# Mutations in a nanobody against a bacterial DNA polymerase beta domain protein

The starting design is a 112-residue nanobody (VHH) that sits against the helices and neighboring loops of a bacterial DNA polymerase beta domain protein region. All complexes described here are models, and the binding outcomes drawn from them are predictions rather than measurements.

Target sequence: MRRDEVLAILTAHQDEIRAFGVRSLSLFGSVARDEAGPESDIDLLVEFDRPTGLFGLIRLKNFLSELLGRPVDLVTPDGLSDHVRDDALREAIRAA

Starting design: EVQLVESGGGLVQAGGSLRLSCVASGITLSTGRSAWYRQPPGNERDWVATIVRTTPVYADSVKGRFTVSRDNAKNTLYLQMNSLEPEDTATYYCWDYKNKIWGQGTLVTVSS

Predicted complex (target, then binder):
């Protein structure tokens, strides 16, 4: 998927996304760099405004995968190594 | 057999309007995501508009001028193009995400 398409879809559905307790949702990885092929997974970085367990994360991941029509890799900043986190934050594009 | 067939392209003056249609057969458009892409002469295909369930989204370059819609009874995706500019000249394609198929394309030429 193209970067601008992903961002447009996420922005248009931001109220539904925020209902999951999302403080911010950002695009990173190959789609954020506009280098993704048609089969690429979509990398999203999420921060929550409340404690969220594994099932909450899975529910959000499934919702986003359905919304975007592609598999979503949903991660939190704490789930990344320091180097990967720095790279992701440098390239991240706020979507919601 | 699964097919997407675009129509409605042609030659139009800048500032004019066209309505493109994409008729699906062998699949049901209402259960998925459907999009319009375009390929300008000598360039890659680029995203134009997508409808997700009932929510349309647009590329910045067409926002406010183009409207995507779907008629589920006719199994048809539409693109209403207004205020056309020469930069809109391209072959326009319908894309179905579920079956990963393109239509044949319909050529739109916008003259100044």
């Amino acid at each position: 998927m193209r970067r601008d398409e992903v961002l447009a879809i996420l922005t248009a559905h931001q109220d539904e996304i925020r209902a999951f307790g999302v403080r911010s949702l950002s695009l990173f990885g190959s789609v954020a760099r506009d280098e993704a092929g048609p089969e690429s997974d979509i990398d999203l970085l999420v921060e929550f405004d409340r404690p969220t367990g594994l099932f909450g994360l899975i529910r959000l991941k499934n919702f986003l995968s359905e919304l975007l029509g592609r598999p979503v890799d949903l991660v939190t900043p704490d789930g990344l190594s320091d180097h990967v986190r720095d790279d992701a934050l440098r390239e991240a594009i706020r979507a919601a | 057999e699964v097919q997407l067939v675009e129509s409605g392209g042609g030659l139009v003056q800048a500032g004019g309007s066209l309505r493109l249609s994409c008729v699906a057969s062998g699949i049901t458009l209402s259960t998925g995501r459907s999009a319009w892409y375009r390929q300008p002469p000598g360039n890659e295909r680029d995203w134009v508009a997508t409808i997700v369930r009932t929510t349309p989204v647009y590329a910045d370059s067409v926002k406010g001028r183009f409207t995507v819609s779907r008629d589920n009874a006719k199994n048809t995706l539409y693109l209403q193009m207004n205020s056309l500019e020469p930069e809109d000249t391209a072959t326009y394609y319908c894309w179905d995400y579920k079956n990963k198929i393109w239509g044949q394309g319909t050529l739109v030429t916008v003259s100044s």

Numbering is sequential along each chain, not by an antibody scheme. Binder Y37, T50 and Y97 hydrogen bond to target E5, while binder W47, V52, T55 and V57 cover the helix running from target D4 to H13. Salt bridges join binder D46, R53 and K100 to target R2, E16 and E39, respectively. Each mutant is compared with the parent sequence, the best design up to that point.

## R to Y at position 33, R to P at position 53

In CDR1, R33 touches target M1 and L68 and hydrogen bonds to the target backbone at L67 and L68. In CDR2, R53 pairs with target E16. Replacing both is predicted to be strongly deleterious. The mutant has no reliable placement on the target, and the mutations' effects cannot be separated.

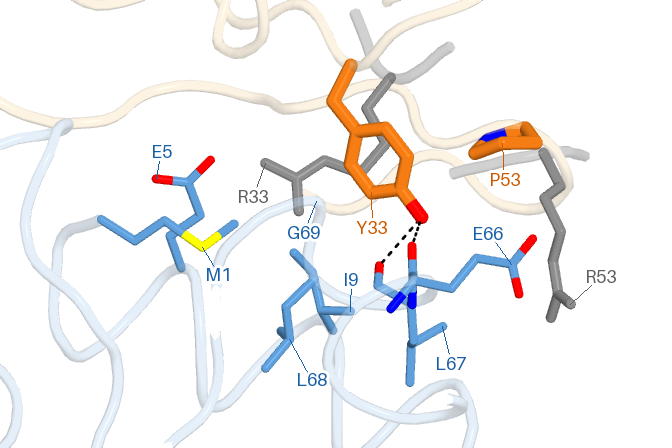
R to Y at position 33 and R to P at position 53 near target M1, L67 and L68, with old side chains gray, new ones orange and target residues blue. Dashes in these pictures mark polar contacts in a single prediction; the text goes by what most predictions agree on, which may be fewer bonds.

## S to N at position 34, Y to R at position 97

S34 has no consistent target contact, while Y97 in CDR3 hydrogen bonds to target E5. The pair is predicted to be beneficial, and this mutant becomes the parent sequence. N34 also makes no lasting contact. R97 forms a salt bridge with target E5 and reaches M1 and G69, making it the likelier contributor.

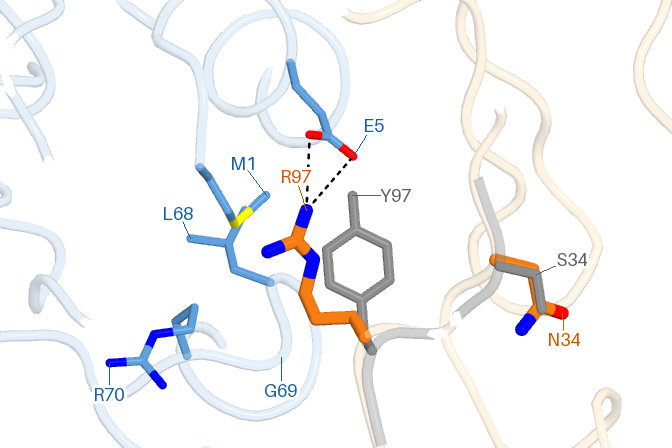
S to N at position 34 and Y to R at position 97, with target M1, E5 and G69.

## R to Y at position 97

R97 pairs with target E5 and lies against M1 and G69. Reverting it while keeping N34 is predicted to be deleterious. Y97 touches target M1 and hydrogen bonds to E5 but misses G69. Arginine therefore helps in this background, perhaps through its reach toward that loop.

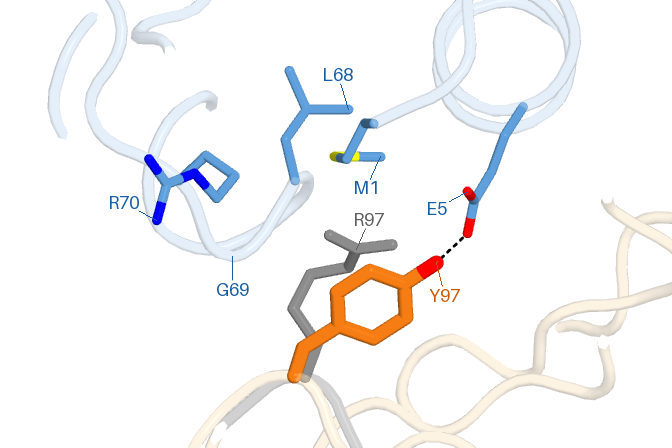
R to Y at position 97, with target M1, E5 and G69.

## V to T at position 52, K to Q at position 100

V52 rests on target I9 and H13, and K100 sits near the like-charged target R70. The prediction for this mutant is strongly deleterious, and the model cannot settle on a binding position. A hydroxyl beside target I9 may be costly, but neither mutation is tested alone.

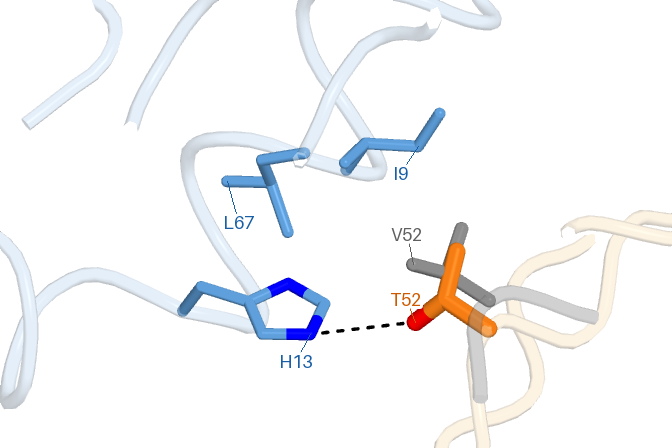
V to T at position 52, with target I9, H13 and L67.

## R to P at position 33

R33 now hydrogen bonds to the backbone of target E66 and touches L68 and G69. Proline is predicted to be beneficial and is carried forward. It keeps the contacts with target L68 and G69 without the hydrogen bond, while binder Y37, W47 and R97 gain packing against target E5, R2 and R70, respectively. The compact ring may let the nanobody seat more closely.

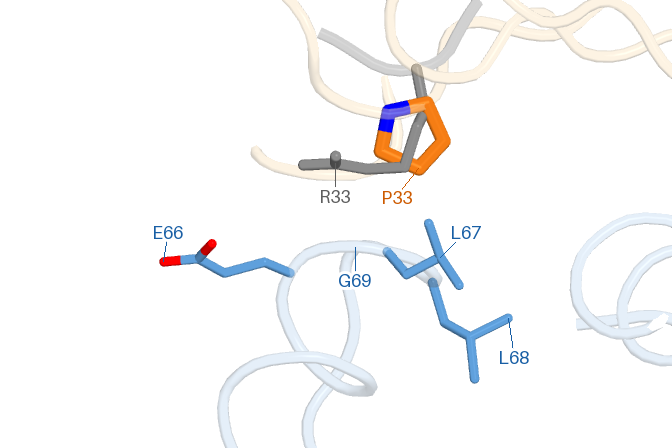
R to P at position 33, with target E66, L68 and G69.

## A to Y at position 35

A35 only grazes target E5. Tyrosine here is predicted to be strongly deleterious. Y35 presses against target E5 and hydrogen bonds to the L68 backbone, but binder P33, Y37 and W47 all lose packing. The large ring probably props the surfaces apart.

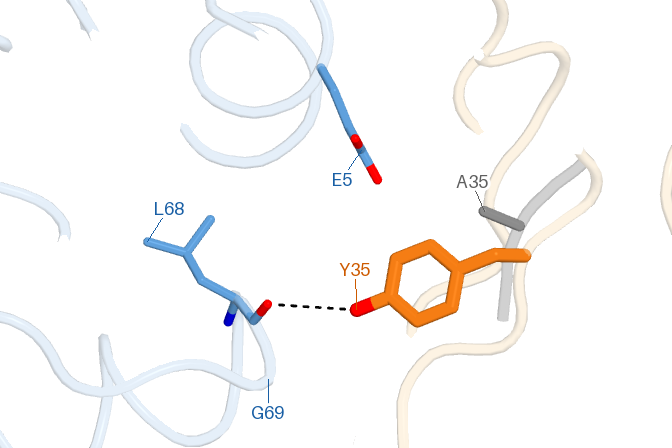
A to Y at position 35, with target E5, L68 and G69.

## P to Q at position 33, V to I at position 52

P33 lies against target L68 and G69, and V52 against target I9, H13 and L67. Together the mutations are predicted to be deleterious. Q33 trades packing for hydrogen bonds to the target backbone at E66 and L67, I52 keeps only target I9, and binder R53 loses its salt bridge. Either larger side chain could be disturbing the fit.

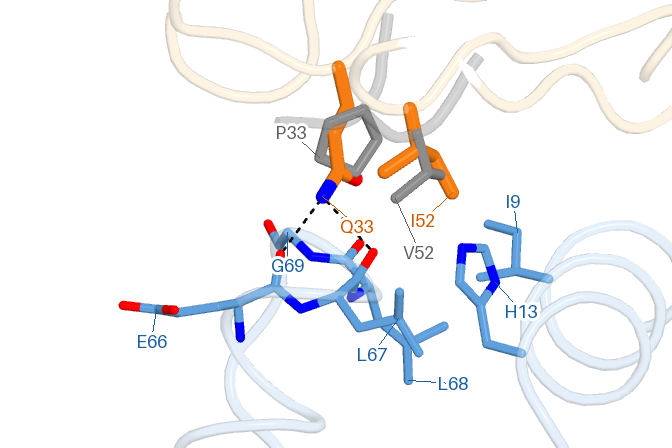
P to Q at position 33 and V to I at position 52, with target I9, H13, E66 and L67.

## V to P at position 52

V52 spans target I9, H13 and L67. A deleterious effect is predicted for proline. P52 no longer reaches target L67, and although binder R53 picks up that contact, P33, Y37 and T55 lose packing. Proline may distort CDR2.

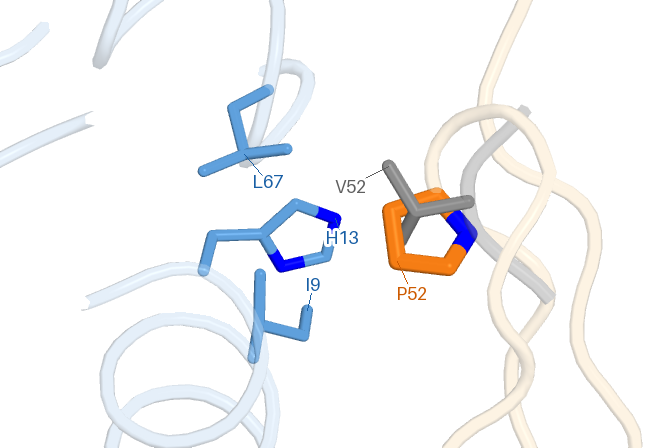
V to P at position 52, with target I9, H13 and L67.

## V to I at position 52, T to Q at position 55

V52 and T55 both touch target H13, with V52 also meeting I9 and L67. This combination is predicted to be deleterious. Q55 adds hydrogen bonds to target H13 and the A12 backbone, but I52 leaves H13 and binder P33 leaves target L68. The new bonds apparently fail to offset the altered packing.

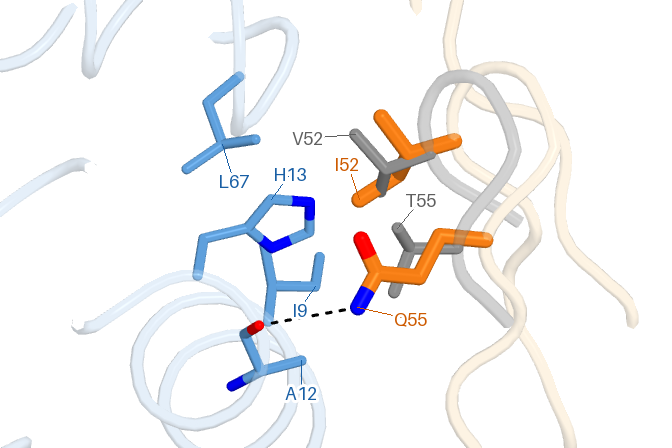
V to I at position 52 and T to Q at position 55, with target I9, A12, H13 and L67.

## R to L at position 53

R53 forms a salt bridge with target E16. Leucine is predicted to be deleterious. It finds no stable contact, suggesting that the charge pair is useful.

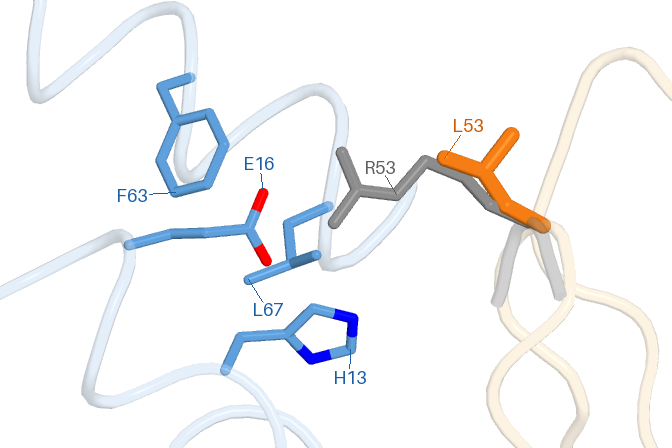
R to L at position 53, with target H13, E16 and F63.

## R to F at position 97

R97 pairs with target E5 and lies along M1, G69 and R70. The mutation is predicted to be neutral, so the parent sequence stays. F97 touches the same residues without a salt bridge, and binder W47 gains a hydrogen bond to target E5. Packing and the new bond seem able to replace the charge.

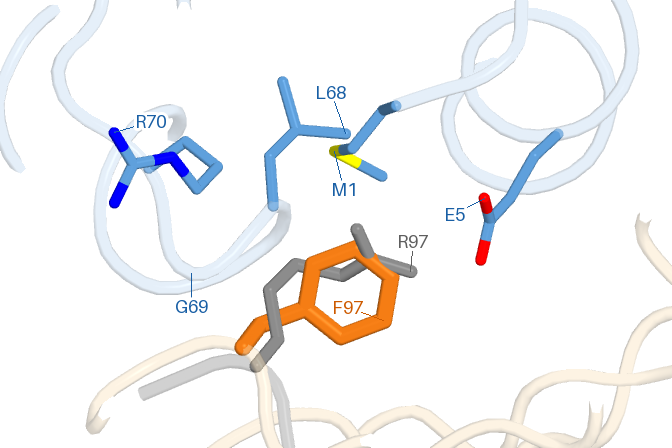
R to F at position 97, with target M1, E5, G69 and R70.

## T to R at position 50, V to L at position 52

T50 both hydrogen bonds to and nestles against target E5, while V52 covers target I9, H13 and L67. The mutant is predicted to be strongly deleterious, and its position on the target is uncertain. The added bulk may crowd the helix, even though arginine complements the charge of target E5.

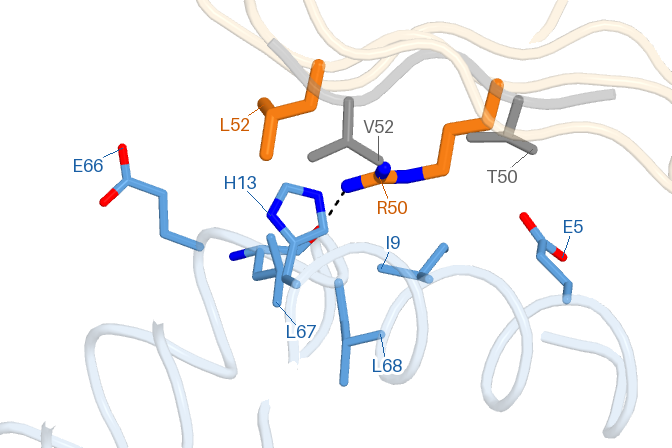
T to R at position 50 and V to L at position 52, with target E5, I9, H13 and L67.

## P to K at position 33, T to A at position 50

P33 contacts target L68 and G69, and T50 holds target E5. Changing both gives a strongly deleterious prediction. K33 merely brushes target L68, A50 loses steady contact, and binder Y37 and R97 lose interactions with target E5. The cluster around that glutamate appears to loosen, through either mutation or both.

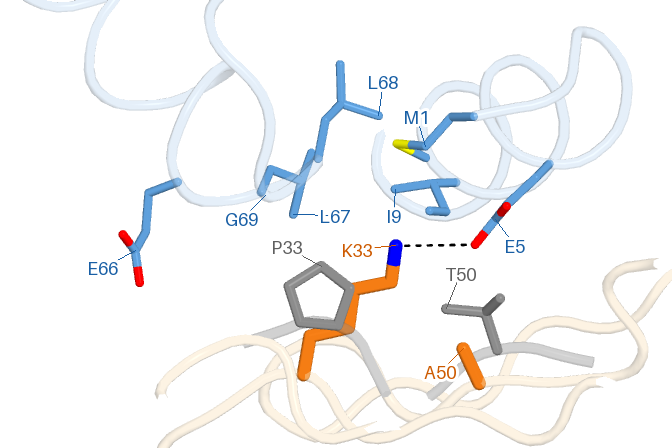
P to K at position 33 and T to A at position 50, with target E5, L68 and G69.

## P to T at position 33, R to Y at position 97

P33 and R97 both meet target G69, with P33 also on L68 and R97 on M1, E5 and R70. The pair is predicted to be neutral and is not kept. T33 touches target L68 and hydrogen bonds to the L67 backbone. Y97 hydrogen bonds to target E5 and now reaches G69 and R70, which may explain why this mutant fares better than the earlier reversion.

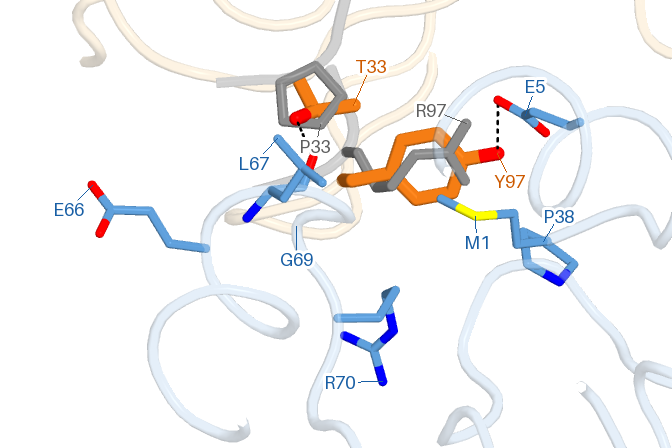
P to T at position 33 and R to Y at position 97, with target M1, E5, L67, G69 and R70.

## V to R at position 52

V52 sits among target I9, H13 and L67. Arginine is predicted to be strongly deleterious. R52 forms a salt bridge with target E66 and keeps L67 but leaves I9 and H13, while binder R53 loses target E16. A long, charged side chain seems ill suited to this largely nonpolar patch.

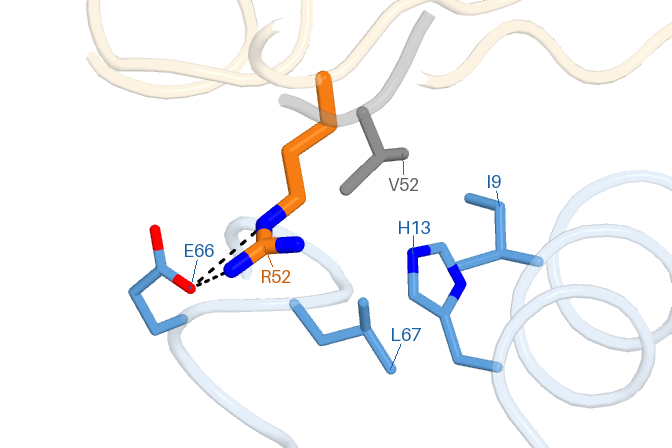
V to R at position 52, with target I9, H13, E66 and L67.

## T to Q at position 50

T50 touches target E5 and hydrogen bonds to it. With glutamine, the predicted effect is strongly deleterious. Q50 lies against target I9 instead, and binder P33 comes away from target L68 and G69. Glutamine is probably too long to take threonine's place.

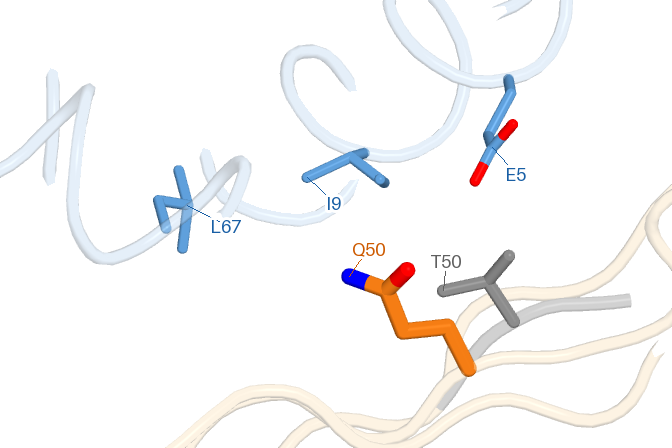
T to Q at position 50, with target E5 and I9.

## T to P at position 31

T31 in CDR1 makes no persistent target contact. The mutation is predicted to be beneficial and joins the parent sequence. P31 makes none either, but the interface shifts: binder Y37, W95 and R97 gain contacts with target P38, E39 and S40, respectively. R97 gives up its salt bridge and target G69, and V52 leaves target H13. Proline may act indirectly by restricting the shape of CDR1.

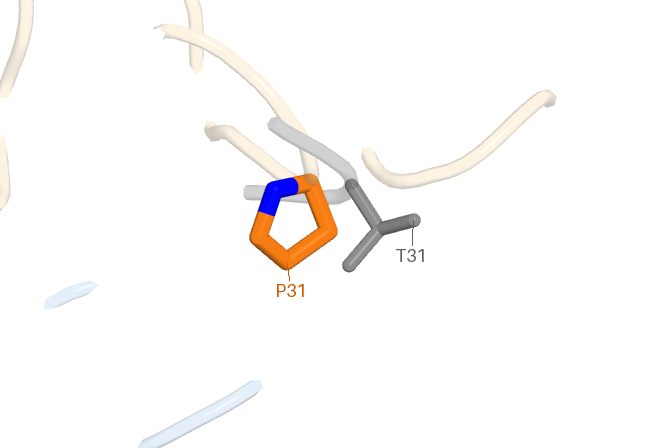
T to P at position 31, with no target residue close enough to draw.

## T to S at position 50

T50 still offers target E5 both packing and a hydrogen bond. Serine is predicted to be strongly deleterious. S50 keeps the bond but not the packing, and binder Y37 and W95 withdraw from the loop at target P38. Threonine's methyl group appears to matter alongside its hydroxyl.

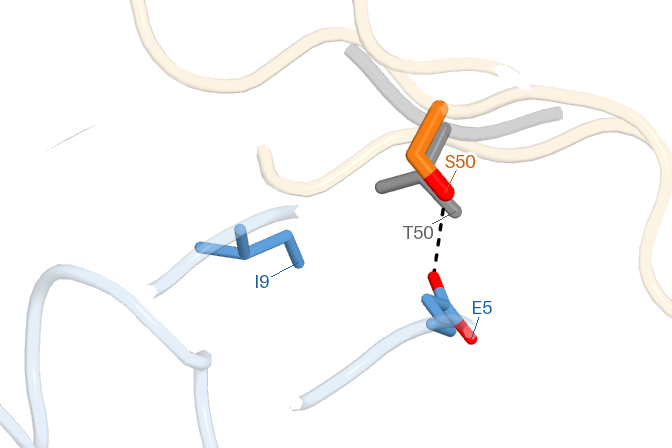
T to S at position 50, with target E5 and I9.

## G to N at position 32

G32 makes glancing contact with target E66 and G69. This mutant is predicted to be strongly deleterious. N32 has no lasting contact, binder P33 leaves target L68, and binder Y37 and W95 leave target P38. Between two prolines, glycine may allow a backbone shape that asparagine adopts less readily.

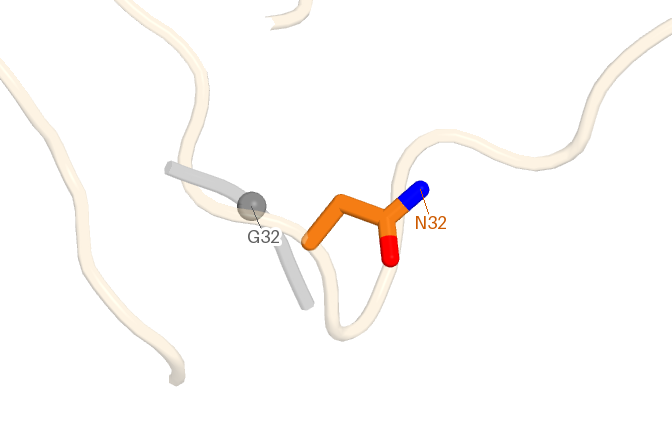
G to N at position 32, with no target residue close enough to draw.

## The final design

The best design carries T to P at position 31, R to P at position 33, S to N at position 34 and Y to R at position 97. Its interface is modeled with confidence, and it is predicted to be a large improvement on the start.

Final sequence: EVQLVESGGGLVQAGGSLRLSCVASGITLSPGPNAWYRQPPGNERDWVATIVRTTPVYADSVKGRFTVSRDNAKNTLYLQMNSLEPEDTATYYCWDRKNKIWGQGTLVTVSS

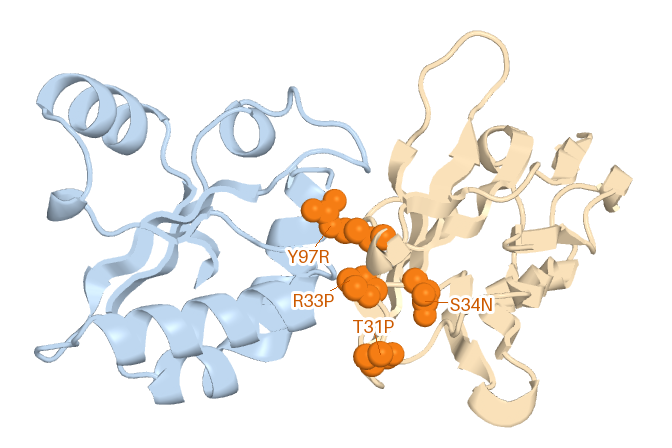
The final complex, with the target pale blue, the binder pale orange and side chains that differ from the start as orange spheres.

## What this target wants from a binder

The predictions favor a close fit around target E5, supplied by binder Y37, W47 and especially T50, which offers both a hydroxyl and a methyl group. They favor compact, nonpolar valine at binder position 52 against target I9 and L67, and positive charge at position 53 for target E16. Binder D46 pairs with target R2, and W95 and W102 meet target P38 and E39, though these positions are not varied.

In CDR1, the models prefer P31, G32 and P33, with P33 resting on target L68 and G69. Position 97 is more permissive: with P33 in place, arginine and phenylalanine do about equally well, both reaching target M1 and R70.

The predictions argue against bulk at binder position 35, longer or smaller side chains at position 50, and proline or arginine at position 52. They also disfavor gaining a hydrogen bond or salt bridge at the expense of the surrounding packing.